The target is the DUF6471 domain-containing protein from Bacillota.

Target sequence: MNDLKKELKSQMALKGITFTQVIEEMNNRRSKDNQTTIQNINNKITRGTIKYSEVLEILDILSLKVVWLPKED

Starting binder: GELLWQSPPIEFDDFSVWLMLIGDKYEVRARDRRTGDRYRLRFRTDNPNIFLISFDADGKILFLKIGDVFYSLQLDPQ

The two are predicted to dock like this:
Amino acid sequence: MNDLKKELKSQMALKGITFTQVIEEMNNRRSKDNQTTIQNINNKITRGTIKYSEVLEILDILSLKVVWLPKED
Amino acid sequence: GELLWQSPPIEFDDFSVWLMLIGDKYEVRARDRRTGDRYRLRFRTDNPNIFLISFDADGKILFLKIGDVFYSLQLDPQ
């Protein structure tokens, strides 16, 4: 159930956007000192070490929003 | 509350994460396998189609899908 990669592939397919295009847009939005590669992001996804901020960047590029879930007592 | 259902452990790098239904609430538990530190959070939903997607170890933030909507939740130390 570490299915982030599967979910992102599904969303990219629905939107007609490749993973390469997502990474290019991440880099367009990021400073020159904070560039990344498809290999780096893939490794983070596979290891489960991807940061929440990185997930949000990708989802925003894919025009998907995230809602915070209210806690129960 | 009564434990009604529990997922198998789901591995995210050094963390094991479980989803449980206890009474009328869902509970997520996470355990750092290196330290034994434990984290949890409870939430309610009427939609049983819950899919755990990723876990951010620094913020203890679980990213999940319930139905067609993406959600984030931050686990608290147990």

Every structure and outcome here is computed rather than measured, with each effect drawn from a comparison of predicted interfaces.

## Candidate 1: K25R

Let's talk about K25R. It makes little difference to predicted binding. The lysine, on the binder's fourth strand, already rests against target E72. Arginine keeps that contact and adds a salt bridge, but the charge pair brings no evident benefit. The starting design remains the running best.

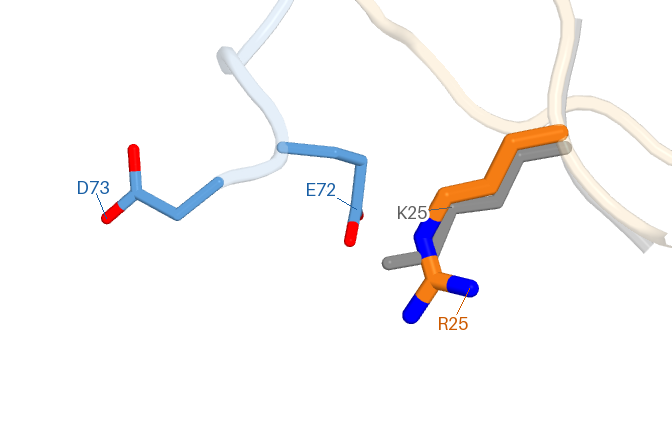
K25R beside target E72 and D73, with the old side chain in gray, the new one in orange and the target's residues in blue. The close-ups each come from a single predicted structure, whose polar contacts are dashed; the description keeps to bonds found in a majority of the models.

## Candidate 2: D56G

What happens to predicted binding with D56G is that it goes down. On strand 6, the aspartate lies against target Y52 and hydrogen bonds to its backbone. With glycine, the binder can't be placed reliably. Losing that anchor and loosening the strand are both plausible causes, and we keep D56.

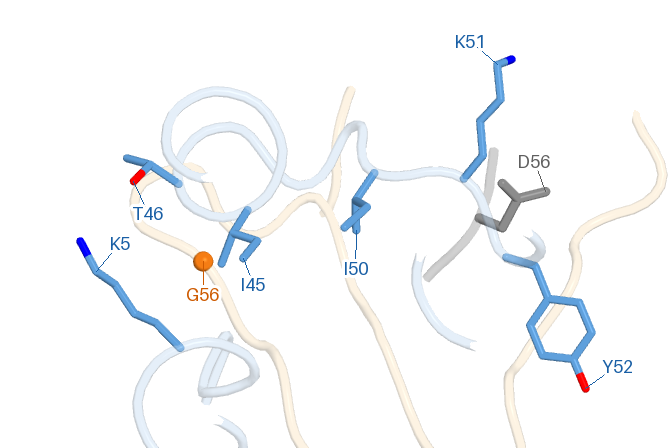
D56G laid onto the earlier design's pose, near target I50, K51 and Y52.

## Candidate 3: L41A

With L41A, the modelled complex seems far more tightly bound. Leucine and alanine both touch target K71 from strand 5, so look at the surroundings. Binder K25 gains a hydrogen bond to the backbone of target D73, while binder L64 and L73 now meet target L69 and K71, respectively. Perhaps the smaller side chain lets the partners settle closer. This becomes the running best.

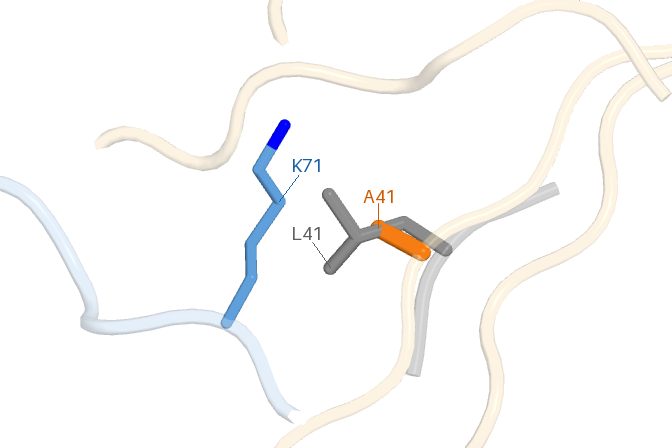
L41A next to target K71.

## Candidate 4: D13G and G59T

On the matter of D13G with G59T, predicted binding improves. Both sit in binder loops. Where D13 leaned on target T49, glycine forms a backbone hydrogen bond with target G48, possibly because it bends more freely. Position 59 goes from no steady contact to just grazing target Y52. We can't divide the credit, and both edits carry forward.

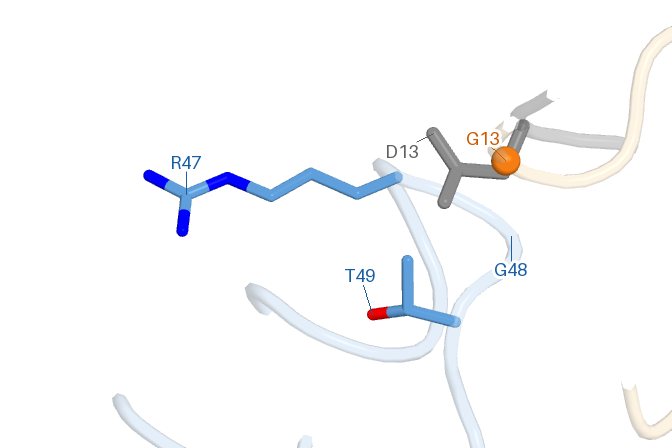
D13G alongside target R47, G48 and T49.

## Candidate 5: I66L and F70Q

Let's take I66L and F70Q together. They badly hurt predicted binding. In the running best, I66 on strand 7 touches target L69, while F70 on strand 8 covers target E7, Q11 and V66 and pairs its backbone with target V67. The variant has no dependable placement. Trading an aromatic ring for a polar amide may be costly, but either edit could be responsible. We keep neither.

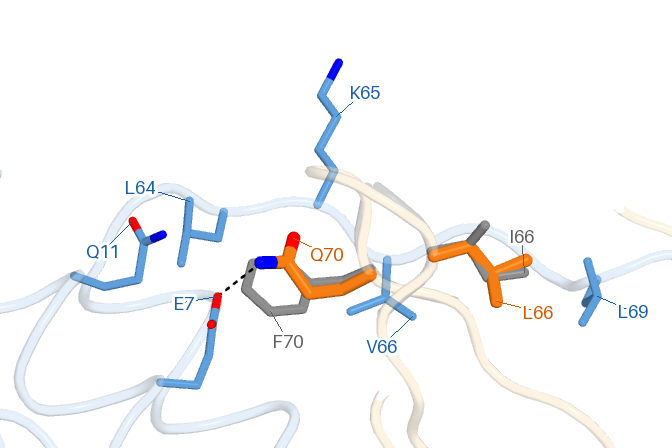
F70Q and I66L among target residues including E7, Q11, V66 and L69.

## Candidate 6: A41Q and Y71A

What happens with A41Q and Y71A is that predicted binding roughly stays put. Glutamine still touches target K71, while alanine on strand 8 keeps target L69 but lets go of V67. Binder V69 picks up that valine, and binder Q74 trades its backbone bond to target K71 for packing. Binder G13 loses its bond to target G48, and binder L73 its contact with target K71. These shifts may cancel out, and neither edit is retained.

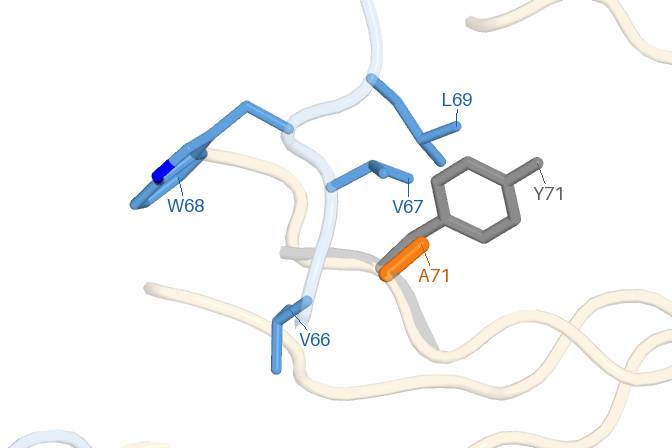
Y71A facing target V66, V67, W68 and L69.

## Candidate 7: R44K

With R44K, the computed complex seems about as tightly bound. In this binder loop, arginine touches target E72 and forms a salt bridge with it. Lysine keeps only the touch, which suggests the bridge contributes little. R44 stays.

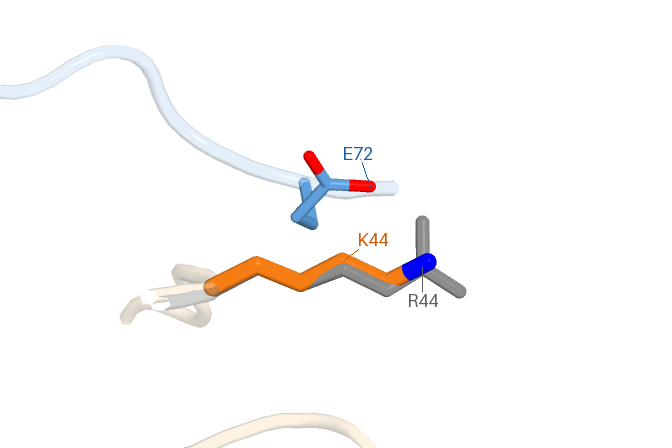
R44K near target E72.

## Candidate 8: R42L

As for R42L, predicted binding suffers greatly. This strand 5 position keeps its backbone pairing with target E72, but leucine loses arginine's packing against E72 and its hydrogen bond to the backbone of target D73. Binder K25 also releases D73, and binder F70 parts from target Q11. A long hydrogen bond donor appears to suit the target's acidic tail, so we keep R42.

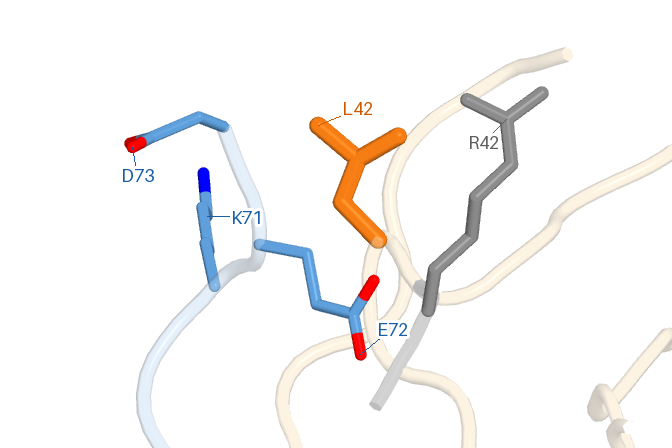
R42L beside target K71, E72 and D73.

## Candidate 9: F70L and Y71L

Let's turn to F70L with Y71L. The pair hurts predicted binding. Leucine at binder position 71 reaches target V67 and L69, just as tyrosine did. At 70, leucine holds only target E7, giving up Q11, V66 and the backbone bond to V67. That points toward the missing phenylalanine, though this pair alone can't establish it. Both edits are dropped.

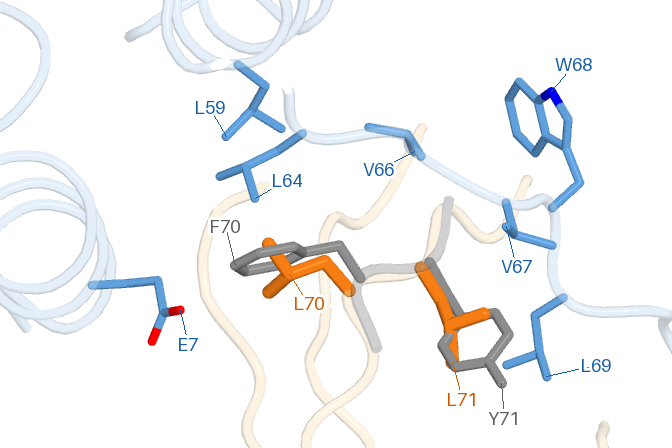
F70L and Y71L with target residues including E7, V66, V67 and L69.

## Candidate 10: I53L

What happens to predicted binding with I53L is that it goes up sharply. Isoleucine on strand 6 touches L4 in a target helix. Leucine reaches both D3 and L4 there, and binder F63 now meets L4 too. The two side chains are the same size, so moving the branch away from the backbone probably improves the fit. This is the new running best.

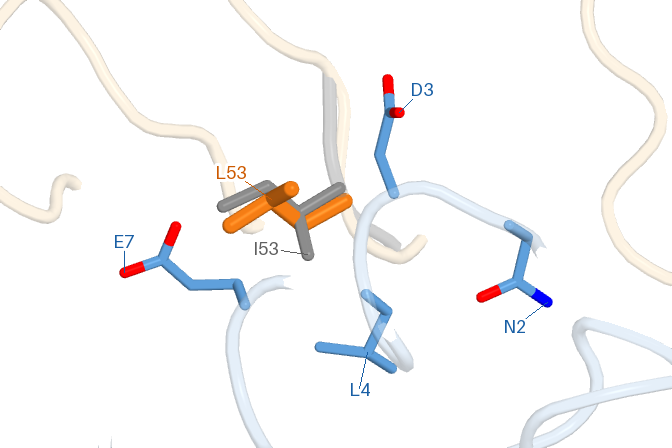
I53L against target N2, D3, L4 and E7.

## Candidate 11: Y71V

With Y71V, the modelled complex seems about as tightly bound as before. Valine retains target L69 but no longer reaches V67, and binder L64 slips off target L69. Those contacts appear dispensable here, and the running best is unchanged.

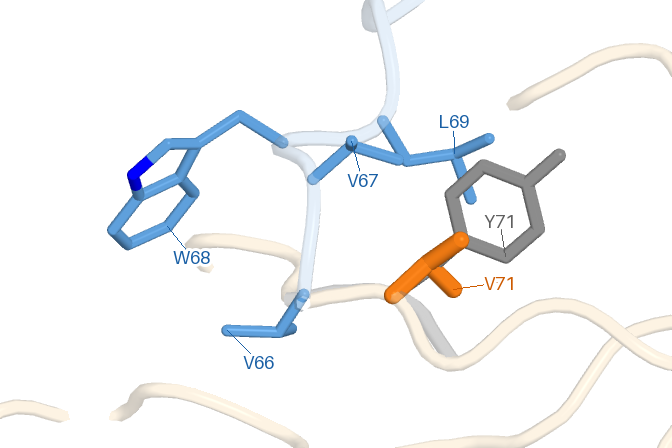
Y71V opposite target V66 through L69.

## Candidate 12: R44E

On the matter of R44E, predicted binding is essentially unaffected. Glutamate touches target E72 as arginine did, now putting like charges close together, and binder K25 loses its bond to target D73. You might expect a penalty, and the contacts don't explain its absence. We stay with R44.

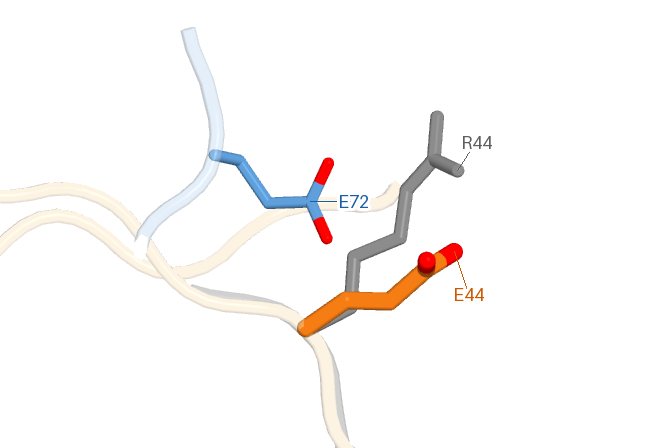
R44E next to target E72.

## Candidate 13: R44I and L53V

Let's consider R44I with L53V. Together they hurt predicted binding severely. Isoleucine preserves the contact with target E72. Valine keeps target L4 but loses D3, while binder F63 loses target L4 and binder F70 loses target Q11 and V66. Since position 44 has tolerated other edits, the short, beta-branched valine is the likelier cause, though it isn't tested alone. Neither edit carries forward.

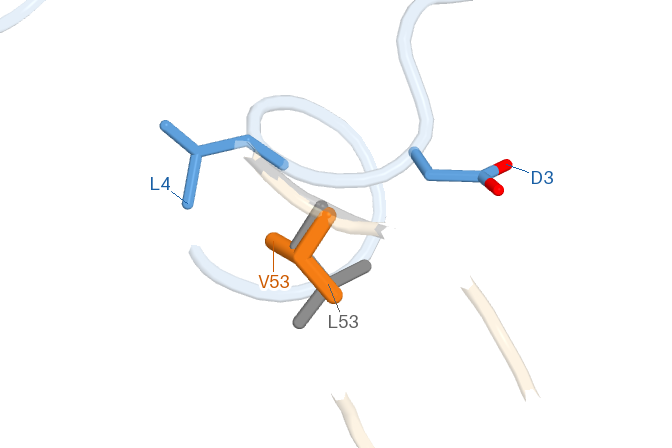
L53V beside target D3 and L4.

## Candidate 14: Y71L

What happens with Y71L alone is that predicted binding holds about steady. Leucine matches tyrosine's contacts with target V67 and L69. This strengthens the case that F70L caused the loss in candidate 9, although the binder has since acquired I53L. We keep Y71.

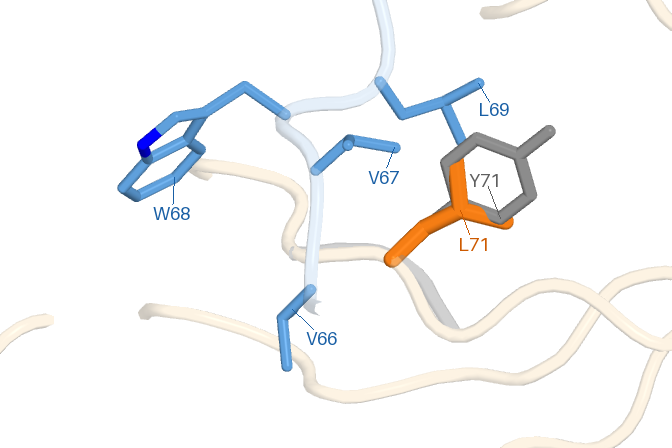
Y71L alongside target V66 through L69.

## Candidate 15: Y71K

With Y71K, the predicted complex seems roughly as tightly bound. Lysine also lies against target V67 and L69, presumably using the hydrocarbon part of its side chain in place of the ring. The running best stands.

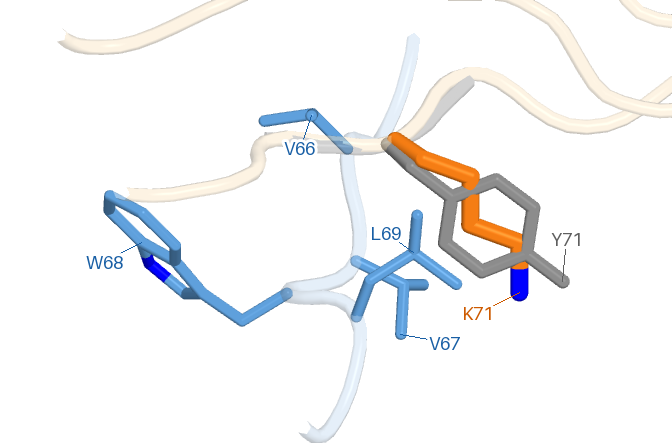
Y71K near target V66 through L69.

## Candidate 16: Y71A

As for Y71A by itself, predicted binding is largely unaffected. Alanine gives up target V67 and still touches L69. Even a methyl group appears sufficient at this position, and the edit is not carried forward.

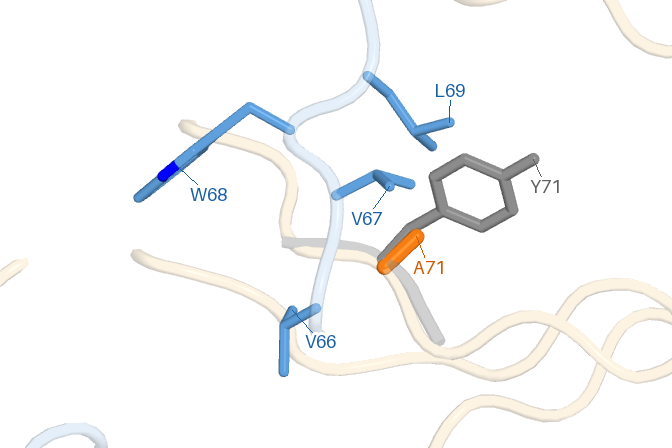
Y71A across from target V66 through L69.

## What this target wants

The best design overall combines D13G, L41A, I53L and G59T, and is predicted to bind far better than the start.

Final binder: GELLWQSPPIEFGDFSVWLMLIGDKYEVRARDRRTGDRYRARFRTDNPNIFLLSFDADTKILFLKIGDVFYSLQLDPQ

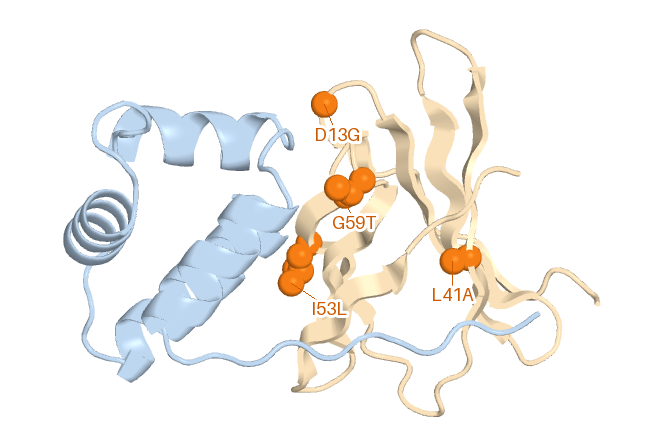
The whole final complex, with the target in pale blue, the binder in pale orange and the side chains that differ from the start as orange spheres.

The predictions favor a binder whose eighth strand pairs with the backbone of target V67 and L69, through F70 and S72. Hydrophobic side chains surround that pairing: binder I61 meets target Y52 and W68, and binder F63 meets target L4, V55, L59 and V66. Positions 61, 63 and 72 were never varied, so their roles rest on the modelled structure alone.

Among the positions explored, the predictions favor leucine at 53, alanine over leucine at 41, arginine at 42 for the target's acidic tail, and aspartate at 56 for the backbone of target Y52. Phenylalanine at 70 looks preferable, as does glycine at 13 together with threonine at 59, though that evidence comes from paired edits.

They argue against leucine at 42, glycine at 56, and probably valine at 53 or glutamine or leucine at 70. Binder positions 44 and 71 accept quite different side chains, and salt bridges to target E72 from 25 or 44 offer no clear gain. Overall, the predictions favor backbone hydrogen bonds supported by closely fitted hydrophobic side chains.